# Side-chain replacements in a minibinder against ribosome-binding factor A

The target is ribosome-binding factor A from Profftella.

Target sequence: MNQKKNTLERLSRIENQIQRDISEIIAFDIQNPIINIITITEVKITLDYSYAKIFFTTFNKDISIKNILDNLSKAKNYIRFKLSKKLHIHTLPILNFFYDNSIENAMMISKLIDGVLNKNTNN

Starting minibinder sequence: QRRFESLAELARWARRATRALKEYLEEIAERGGGSEEVAEEVRRTFAEFSKEFKEGLREVERRELQ

Predicted starting complex, target first:
Amino acid sequence: MNQKKNTLERLSRIENQIQRDISEIIAFDIQNPIINIITITEVKITLDYSYAKIFFTTFNKDISIKNILDNLSKAKNYIRFKLSKKLHIHTLPILNFFYDNSIENAMMISKLIDGVLNKNTNN
Amino acid sequence: QRRFESLAELARWARRATRALKEYLEEIAERGGGSEEVAEEVRRTFAEFSKEFKEGLREVERRELQ
């Protein structure tokens, strides 16, 4: 029981470290304006450290999510190489990038709520 | 009151808050809530969610402009 809890805590620390390291790599080690505009929001890694889901968002509305993902796919191996120089673990995860829809979802819900509450106040 | 330091923090809050709201509504539906007291609680919960999101988004946007 304590070992399982300690394993999950270590996993969380590694996820947070990967988030910081990839954020630094994107900001300072990559000269690609399409990639430089993203914000890493969350990292989820498998228990065996073999795969990492890297979630991102952006305020920029002019560059399509598909275009960002295409550019990340091309830079994936370079990002992983730079990560290997920062992260000291036996197994370096394969990186998969995903768009984080959480803010758009909350915005949609907020608009629906406003519509309901405004109708009640108008009545 | 709540201050979001980054777009990442707002996104994590949005994920958790949306999940919590869904779970709350499922609990209300399971209990068959139909009292006016429950309806007012739901309205207040909705207003708090929308207010917190709007304030968080405004704060993150303000920081980005600096």
């Amino acid at each position: 029981m304590n070992q399982k809890k300690n394993t999950l805590e270590r996993l969380s620390r590694i996820e947070n470290q990967i988030q910081r390291d990839i954020s630094e790599i994107i900001a300072f080690d990559i000269q690609n304006p399409i990639i430089n505009i993203i914000t890493i929001t969350e990292v989820k890694i498998t228990l065996d450290y073999s795969y990492a889901k890297i979630f991102f968002t952006t305020f920029n509305k002019d560059i399509s999510i598909k275009n960002i993902l295409d550019n990340l796919s091309k830079a994936k191996n370079y990002i992983r190489f730079k990560l290997s120089k920062k992260l000291h673990i036996h197994t370096l995860p394969i990186l998969n990038f995903f768009y984080d829809n959480s803010i758009e979802n909350a915005m949609m819900i907020s608009k629906l709520i406003d519509g309901v509450l405004n109708k009640n106040t108008n009545n | 009151q709540r201050r979001f330091e980054s777009l990442a923090e707002l996104a994590r809050w949005a994920r958790r808050a949306t999940r919590a709201l869904k779970e709350y509504l499922e609990e209300i539906a399971e209990r068959g809530g139909g009292s006016e007291e429950v309806a007012e609680e739901v309205r207040r919960t909705f207003a708090e969610f929308s207010k917190e999101f709007k304030e968080g988004l405004r704060e993150v946007e303000r920081r980005e402009l600096q």

All structures and effects on binding described here are computed rather than measured.

## Round 1: Phe49Asp + Ser50Ala

Phe49Asp + Ser50Ala ranks far worse than the starting design and is dropped. On the binder's second helix, Phe49 lies against target Ala106, Ile109 and Ile113, while Ser50 hydrogen-bonds to target Ser110 and Asp114. The variant has no reliably predicted binding mode. Placing a charge on a nonpolar patch and removing a hydroxyl could both be costly, and their effects cannot be separated.

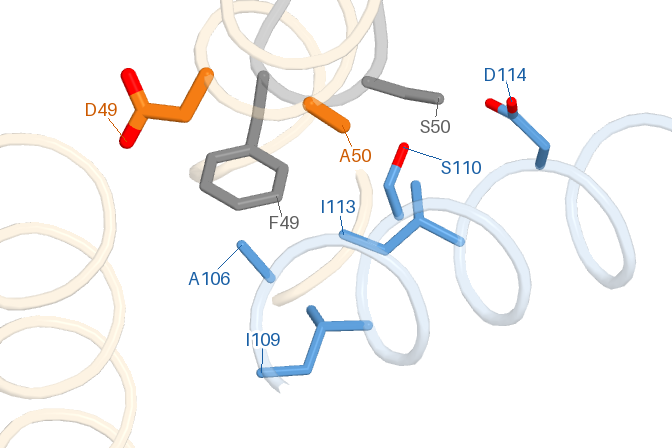
Phe49Asp + Ser50Ala near target Ala106, Ile109, Ser110, Ile113 and Asp114, with old side chains in gray, new ones in orange and target residues in blue. Here and below, any dashes link polar atoms that lie close in one sampled model; some don't hold up in repeat predictions, and the text doesn't count them.

## Round 2: Leu57Met

Leu57Met is predicted to be neutral, so the starting design remains the current lead. Leu57, on the second helix, only grazes target Phe59 and Met107. The flexible methionine also reaches target Ile103, but all its contacts remain light.

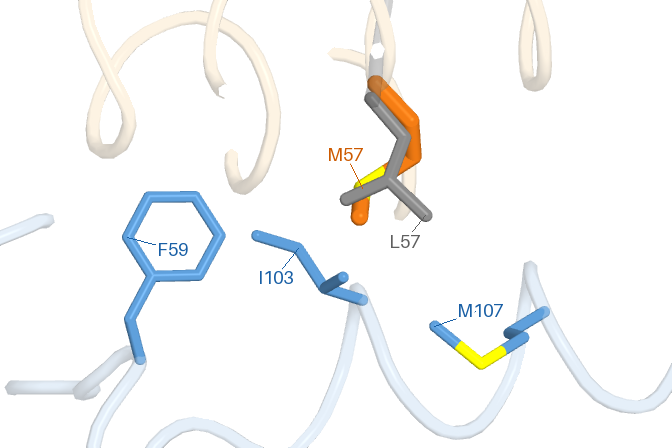
Leu57Met beside target Phe59, Ile103 and Met107.

## Round 3: Leu10Phe

With Leu10Phe the design ranks better and becomes the current lead. Leucine and phenylalanine at this first-helix position both rest against target Ile103. The broader ring may cover that nonpolar side chain more fully, although the unchanged partner leaves the gain without a clear explanation.

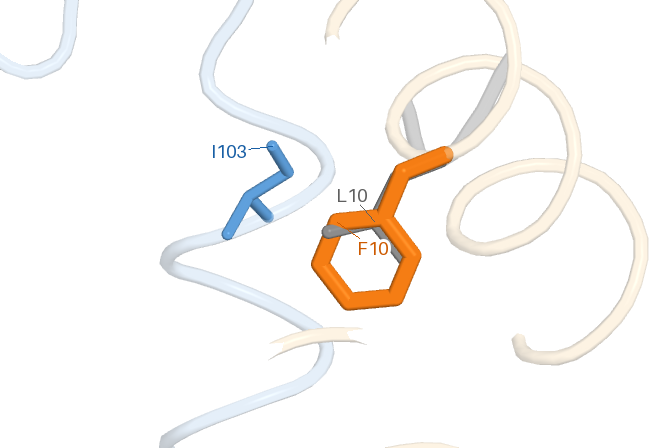
Leu10Phe beside target Ile103.

## Round 4: Ala8Ser + Glu64Arg

The pair Ala8Ser + Glu64Arg ranks lower than the current lead and is not kept. On the first helix, Ala8 sits against target Thr41, whereas serine hydrogen-bonds to target Gln19 instead. Position 64, near the end of the second helix, contacts target Phe59 with either charge, but binder Leu57, which rests on that ring in the current lead, loses its hold. The new hydrogen bond apparently fails to offset what the pair gives up.

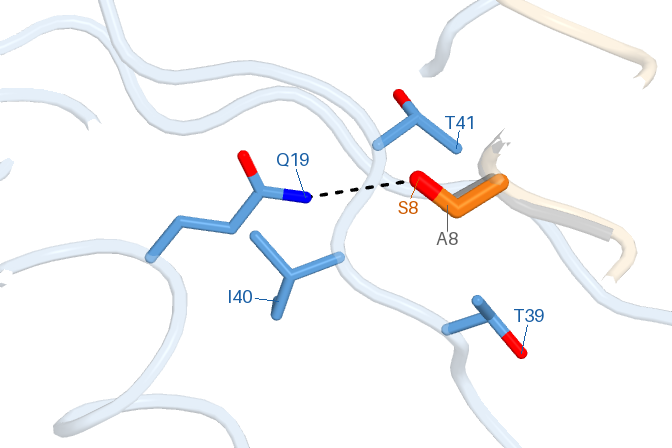
Ala8Ser near target Gln19, Thr39, Ile40 and Thr41.

## Round 5: Arg15Pro

Arg15Pro is predicted to be strongly deleterious and is discarded. From the first helix, Arg15 forms salt bridges with target Glu42 and Asp100 and a hydrogen bond with target Ser102. With proline, no dependable placement on the target emerges. Proline removes the charge and also lacks the backbone amide hydrogen that a helix needs, so both interface and fold may suffer.

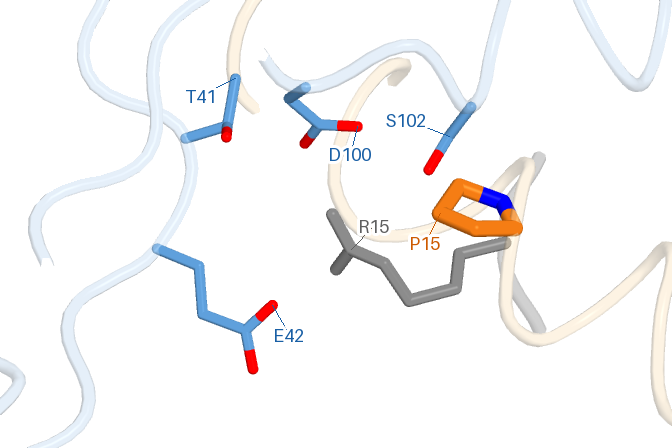
Arg15Pro, with the variant overlaid on the earlier design's pose, near target Thr41, Glu42, Asp100 and Ser102.

## Round 6: Arg15Ala

Arg15Ala ranks far below the current lead, which is retained. Alanine merely brushes target Ser102 and makes no salt bridge. New contacts from binder Thr18 to target Ala106 and from binder Phe49 to target Ser110 do not compensate. Because alanine suits a helix well, the likely cause is the loss of a long, positive side chain facing the target's acidic groups.

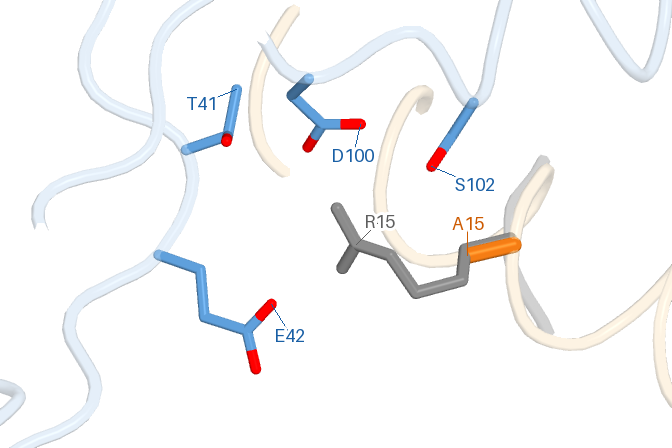
Arg15Ala near target Thr41, Glu42, Asp100 and Ser102.

## Round 7: Leu7Pro + Phe53Ala

Together, Leu7Pro + Phe53Ala are predicted to be very harmful, and neither is kept. Leu7, on the first helix, fits against target Thr39, Thr57 and Phe59, of which proline retains only Phe59. Phe53, on the second helix, covers target Ile103, Ala106, Met107 and Ser110, while alanine loses Ile103 and only skims the rest.

Binder Ser50 and Leu57 gain packing against target Ser110 and Met107, respectively, but binder Leu57 and Glu61 come away from target Phe59. Both helices thus lose nonpolar contact, and the share due to each replacement is unresolved.

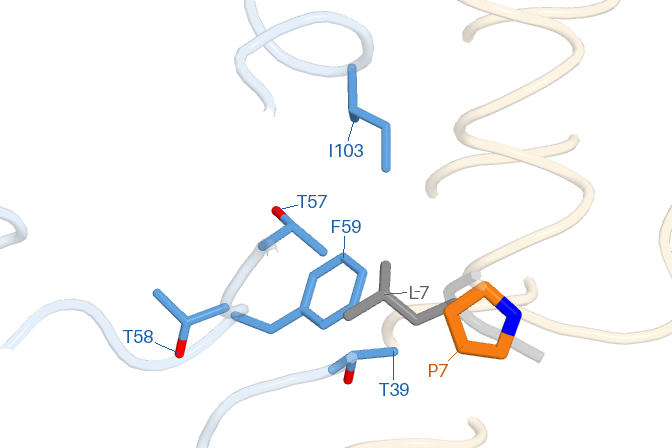
Leu7Pro near target Thr39, Thr57, Thr58, Phe59 and Ile103.

## Round 8: Arg12Ser + Arg15Lys

Arg12Ser + Arg15Lys ranks worse, leaving the current lead in place. Arg12, on the first helix, hydrogen-bonds to the backbone of target Thr41, and the much shorter serine makes no lasting contact. Lys15 preserves the salt bridge to target Glu42 but not the links to target Asp100 and Ser102. Thinning this polar network probably explains the decline, although neither replacement is tested alone.

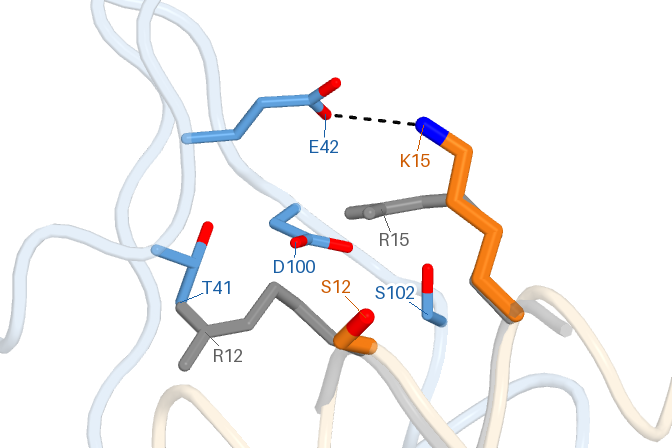
Arg12Ser + Arg15Lys near target Thr41, Glu42, Asp100 and Ser102.

## Round 9: Leu7Pro

On its own, Leu7Pro ranks much lower than the current lead and is set aside. Proline again keeps target Phe59 while losing Thr39 and Thr57. Binder Ala8 and Ala11 leave target Thr41, and binder Ala14 leaves target Ser102, while binder Phe10, Arg15 and Thr18 gain contacts with target Phe59, Ser102 and Ala106, respectively. This pattern suggests that the first helix sits differently. Proline alone suffices for a large loss, so round 7 says little about Phe53Ala.

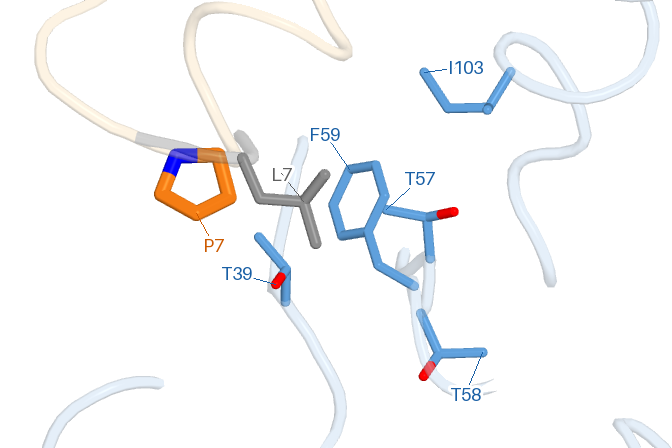
Leu7Pro beside target Thr39, Thr57, Thr58, Phe59 and Ile103.

## Round 10: Arg15Lys + Leu21Tyr

The prediction for Arg15Lys + Leu21Tyr is strongly deleterious, and the pair is rejected. In the current lead, Arg15 engages target Glu42, Asp100 and Ser102, and Leu21, further along the first helix, lightly touches target Ile109 and Ile113. The variant cannot be placed on the target with confidence. Since the Lys15 variant of round 8 still docks, crowding by the bulky tyrosine is a plausible but untested cause.

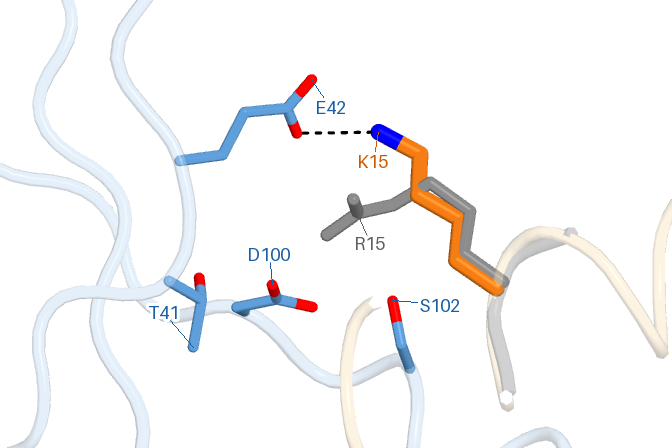
Arg15Lys near target Thr41, Glu42, Asp100 and Ser102.

## Round 11: Ile28Val

Ile28Val is predicted to be harmless but brings no gain, and it is not adopted. Neither residue at this first-helix position makes a sustained contact with the target, consistent with a small trim away from the interface mattering little.

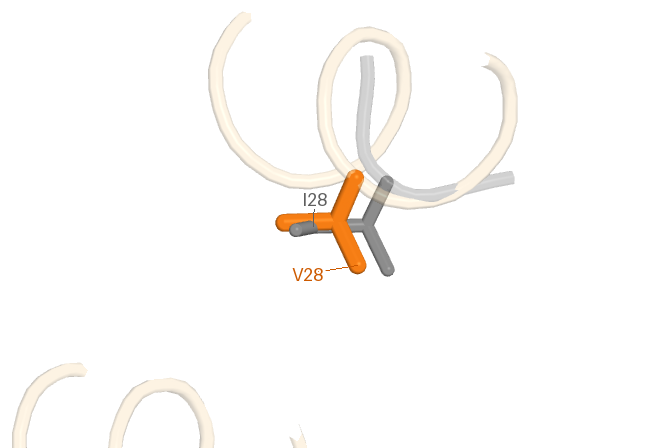
Ile28Val, with no target residue close enough to be drawn.

## Round 12: Arg43Leu + Phe46Leu

Arg43Leu + Phe46Leu ranks about level with the current lead, which stays. Early in the second helix, Arg43 lies along target Leu117, whereas leucine makes only glancing contact with target Leu117 and Asn120. Leu46 rests on target Ile113 as phenylalanine does, and binder Ser50 gains contact with the same residue. This end of the interface seems to accept nonpolar cover without an aromatic ring at position 46.

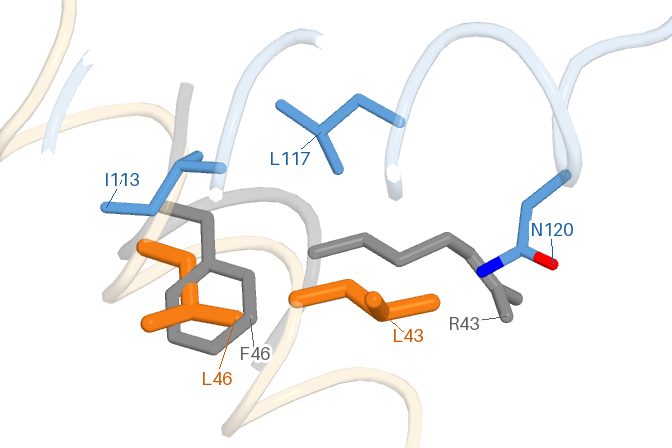
Arg43Leu + Phe46Leu near target Ile113, Leu117 and Asn120.

## Round 13: Phe53Met

Phe53Met is predicted to be harmful and is not carried forward. Methionine retains contact with target Ala106, Met107 and Ser110 but loses Ile103. Binder Phe49 and Leu57 pick up target Ser110 and Met107, respectively, without making up the difference. A broad, rigid ring appears to span this patch better than a narrow, flexible chain.

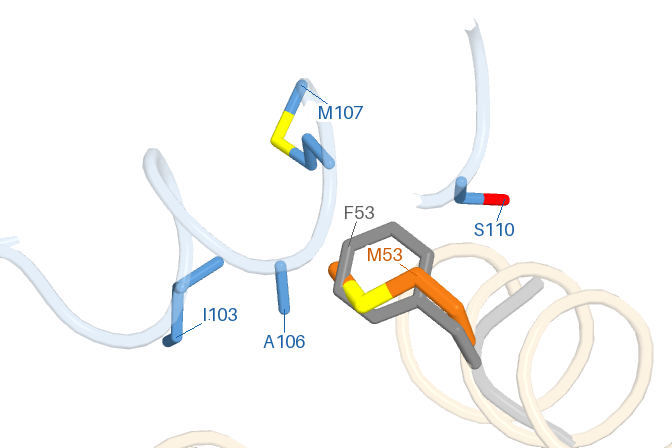
Phe53Met against target Ile103, Ala106, Met107 and Ser110.

## Round 14: Ala8Lys

With Ala8Lys the design ranks far worse, so alanine stays. Its close fit against target Thr41 gives way to loose contact with target Gln19, Thr39, Ile40 and Thr41, while binder Thr18 gains target Ala106. Lysine forms no salt bridge here, and its length may keep the helix from settling against the target's strands.

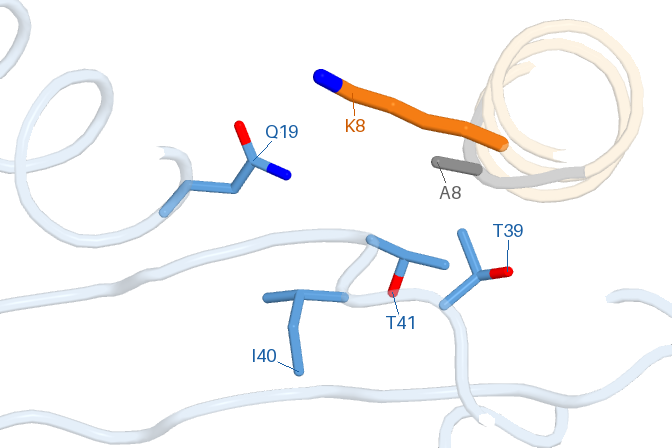
Ala8Lys near target Gln19, Thr39, Ile40 and Thr41.

## Round 15: Arg15Lys + Leu57Tyr

Arg15Lys + Leu57Tyr ranks higher and becomes the current lead, with both replacements joining Phe10. Where Leu57 rests only on target Phe59, tyrosine extends across target Phe59, Ile103 and Met107. Lys15 keeps the salt bridge to target Glu42 while giving up Asp100 and Ser102, and binder Ala8 loosens from target Thr41.

The wider aromatic contact is a plausible source of the gain, but neither replacement is isolated. The result does show that Lys15 can belong to a better-ranked design, which points toward its partner replacements in rounds 8 and 10 as contributors to those losses.

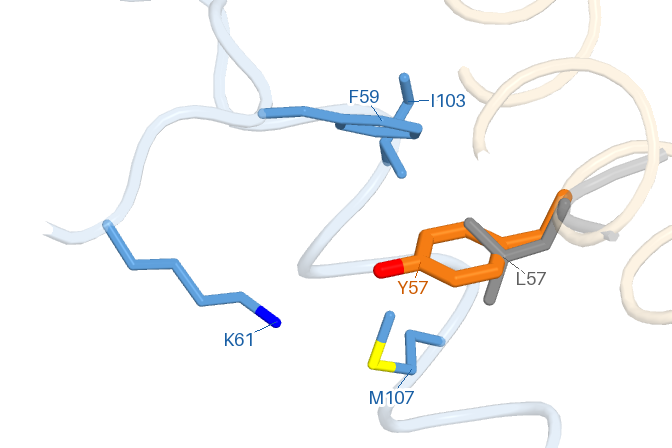
Leu57Tyr near target Phe59, Lys61, Ile103 and Met107.

## Round 16: Ser50Arg + Glu55Ser

Ser50Arg + Glu55Ser is predicted to be neutral relative to the current lead and is not taken up. Serine's hydrogen bonds to target Ser110 and Asp114 are exchanged for a salt bridge to Asp114 and packing along target Ile113 and Leu117. Position 55, also on the second helix, has no persistent target contact before or after. The two sets of interactions at position 50 seem to be of similar value.

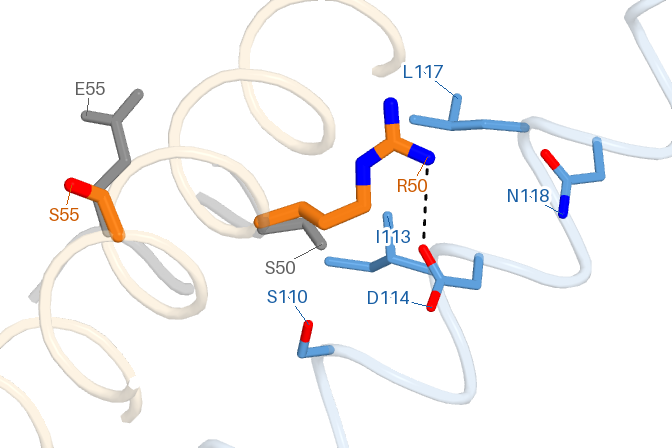
Ser50Arg + Glu55Ser, with target Ser110, Ile113, Asp114, Leu117 and Asn118.

## Round 17: Glu30Ala + Ser50Arg

Glu30Ala + Ser50Arg ranks neither clearly higher nor lower, and the current lead is unchanged. Position 30, on the first helix, stays clear of the target. Arg50 again pairs with target Asp114 and lies along target Ile113 and Leu117, and binder Phe46 gains target Val116. A similar outcome with a different partner replacement supports the view that position 50 accepts either serine or arginine.

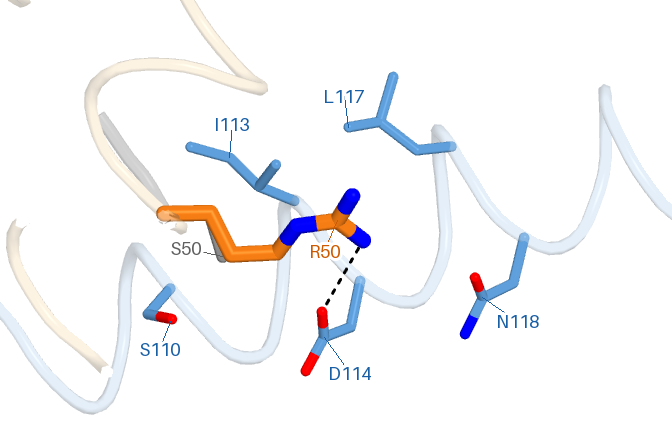
Ser50Arg near target Ser110, Ile113, Asp114, Leu117 and Asn118.

## Round 18: Ala8Ile + Lys54Ala

A strongly harmful effect is predicted for Ala8Ile + Lys54Ala, which is dropped. In the current lead, Ala8 sits lightly by target Gln19, Thr39, Ile40 and Thr41, whereas isoleucine presses against Thr39. On the second helix, Lys54Ala removes a salt bridge to target Asp114 and leaves no stable contact. Binder Phe53 also loses target Ile103, while binder Thr18 gains target Ala106. Added bulk at position 8, the missing charge pair, or both could be responsible.

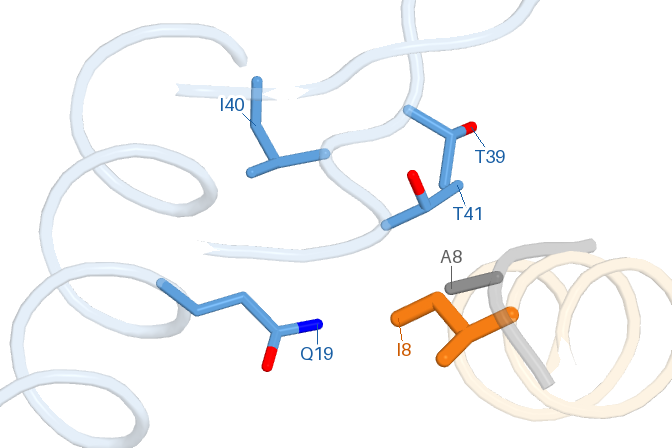
Ala8Ile near target Gln19, Thr39, Ile40 and Thr41.

## Round 19: Leu7Gln + Thr18Asn

Leu7Gln + Thr18Asn ranks far lower and is not kept. Leu7 fits against target Thr39, Thr57 and Phe59, and Thr18 rests on target Ile109, but the variant yields no trustworthy docked structure. Both replacements put a polar amide where the first helix makes nonpolar contact. Burying such groups without hydrogen-bond partners is generally costly, though either site could account for the loss.

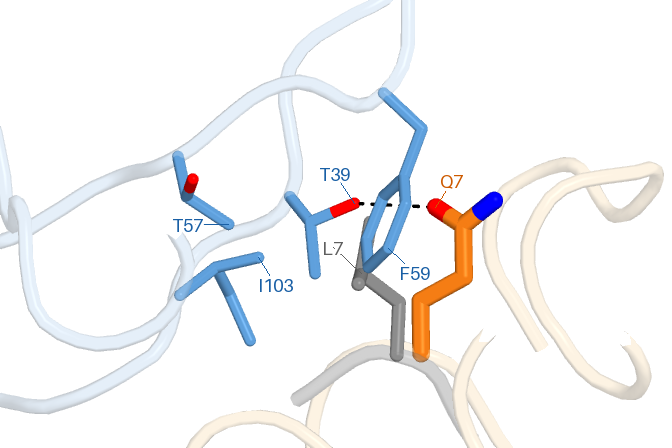
Leu7Gln near target Thr39, Thr57, Phe59 and Ile103.

## The final design and what the target favors

The best design overall comes from round 15 and carries Leu10Phe + Arg15Lys + Leu57Tyr. It ranks better than the starting design, and its interface is predicted with confidence.

Final minibinder sequence: QRRFESLAEFARWAKRATRALKEYLEEIAERGGGSEEVAEEVRRTFAEFSKEFKEGYREVERRELQ

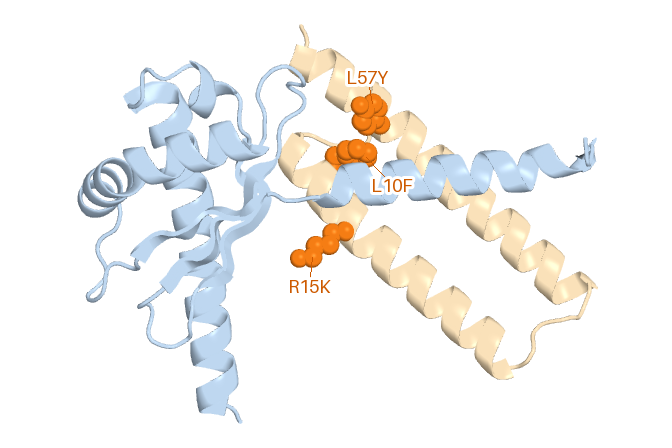
The whole final complex, with the target in pale blue, the binder in pale orange and the side chains that differ from the start as orange spheres.

The predictions favor broad aromatic cover around target Ile103. Phenylalanine ranks above leucine at binder position 10 and above methionine at 53, and tyrosine at 57, tested only alongside Lys15, extends the cover to target Phe59 and Met107. Binder Leu7 and Phe49 supply nonpolar contact on either side, at target Thr39, Thr57 and Phe59 and along the target helix bearing Ile109 and Ile113.

Around this core, the predictions favor a long, positive side chain, arginine or lysine, at binder position 15 facing target Glu42. Alanine is preferred at position 8, close to the target's strands, where every variant with a larger residue ranks lower. Binder Arg12, bonded to the backbone of target Thr41, and Lys54, paired with target Asp114, appear worth keeping, although each is replaced only as part of a pair. Position 50 accepts serine or arginine toward Asp114, and positions 28, 30, 43, 46 and 55 tolerate the replacements tried.

The predictions disfavor proline in the first helix, loss of the charge at position 15 and added bulk at position 8. Less certainly, because the evidence comes from paired replacements, they also argue against tyrosine at position 21 and against amides or an acid on the nonpolar contacts at positions 7, 18 and 49.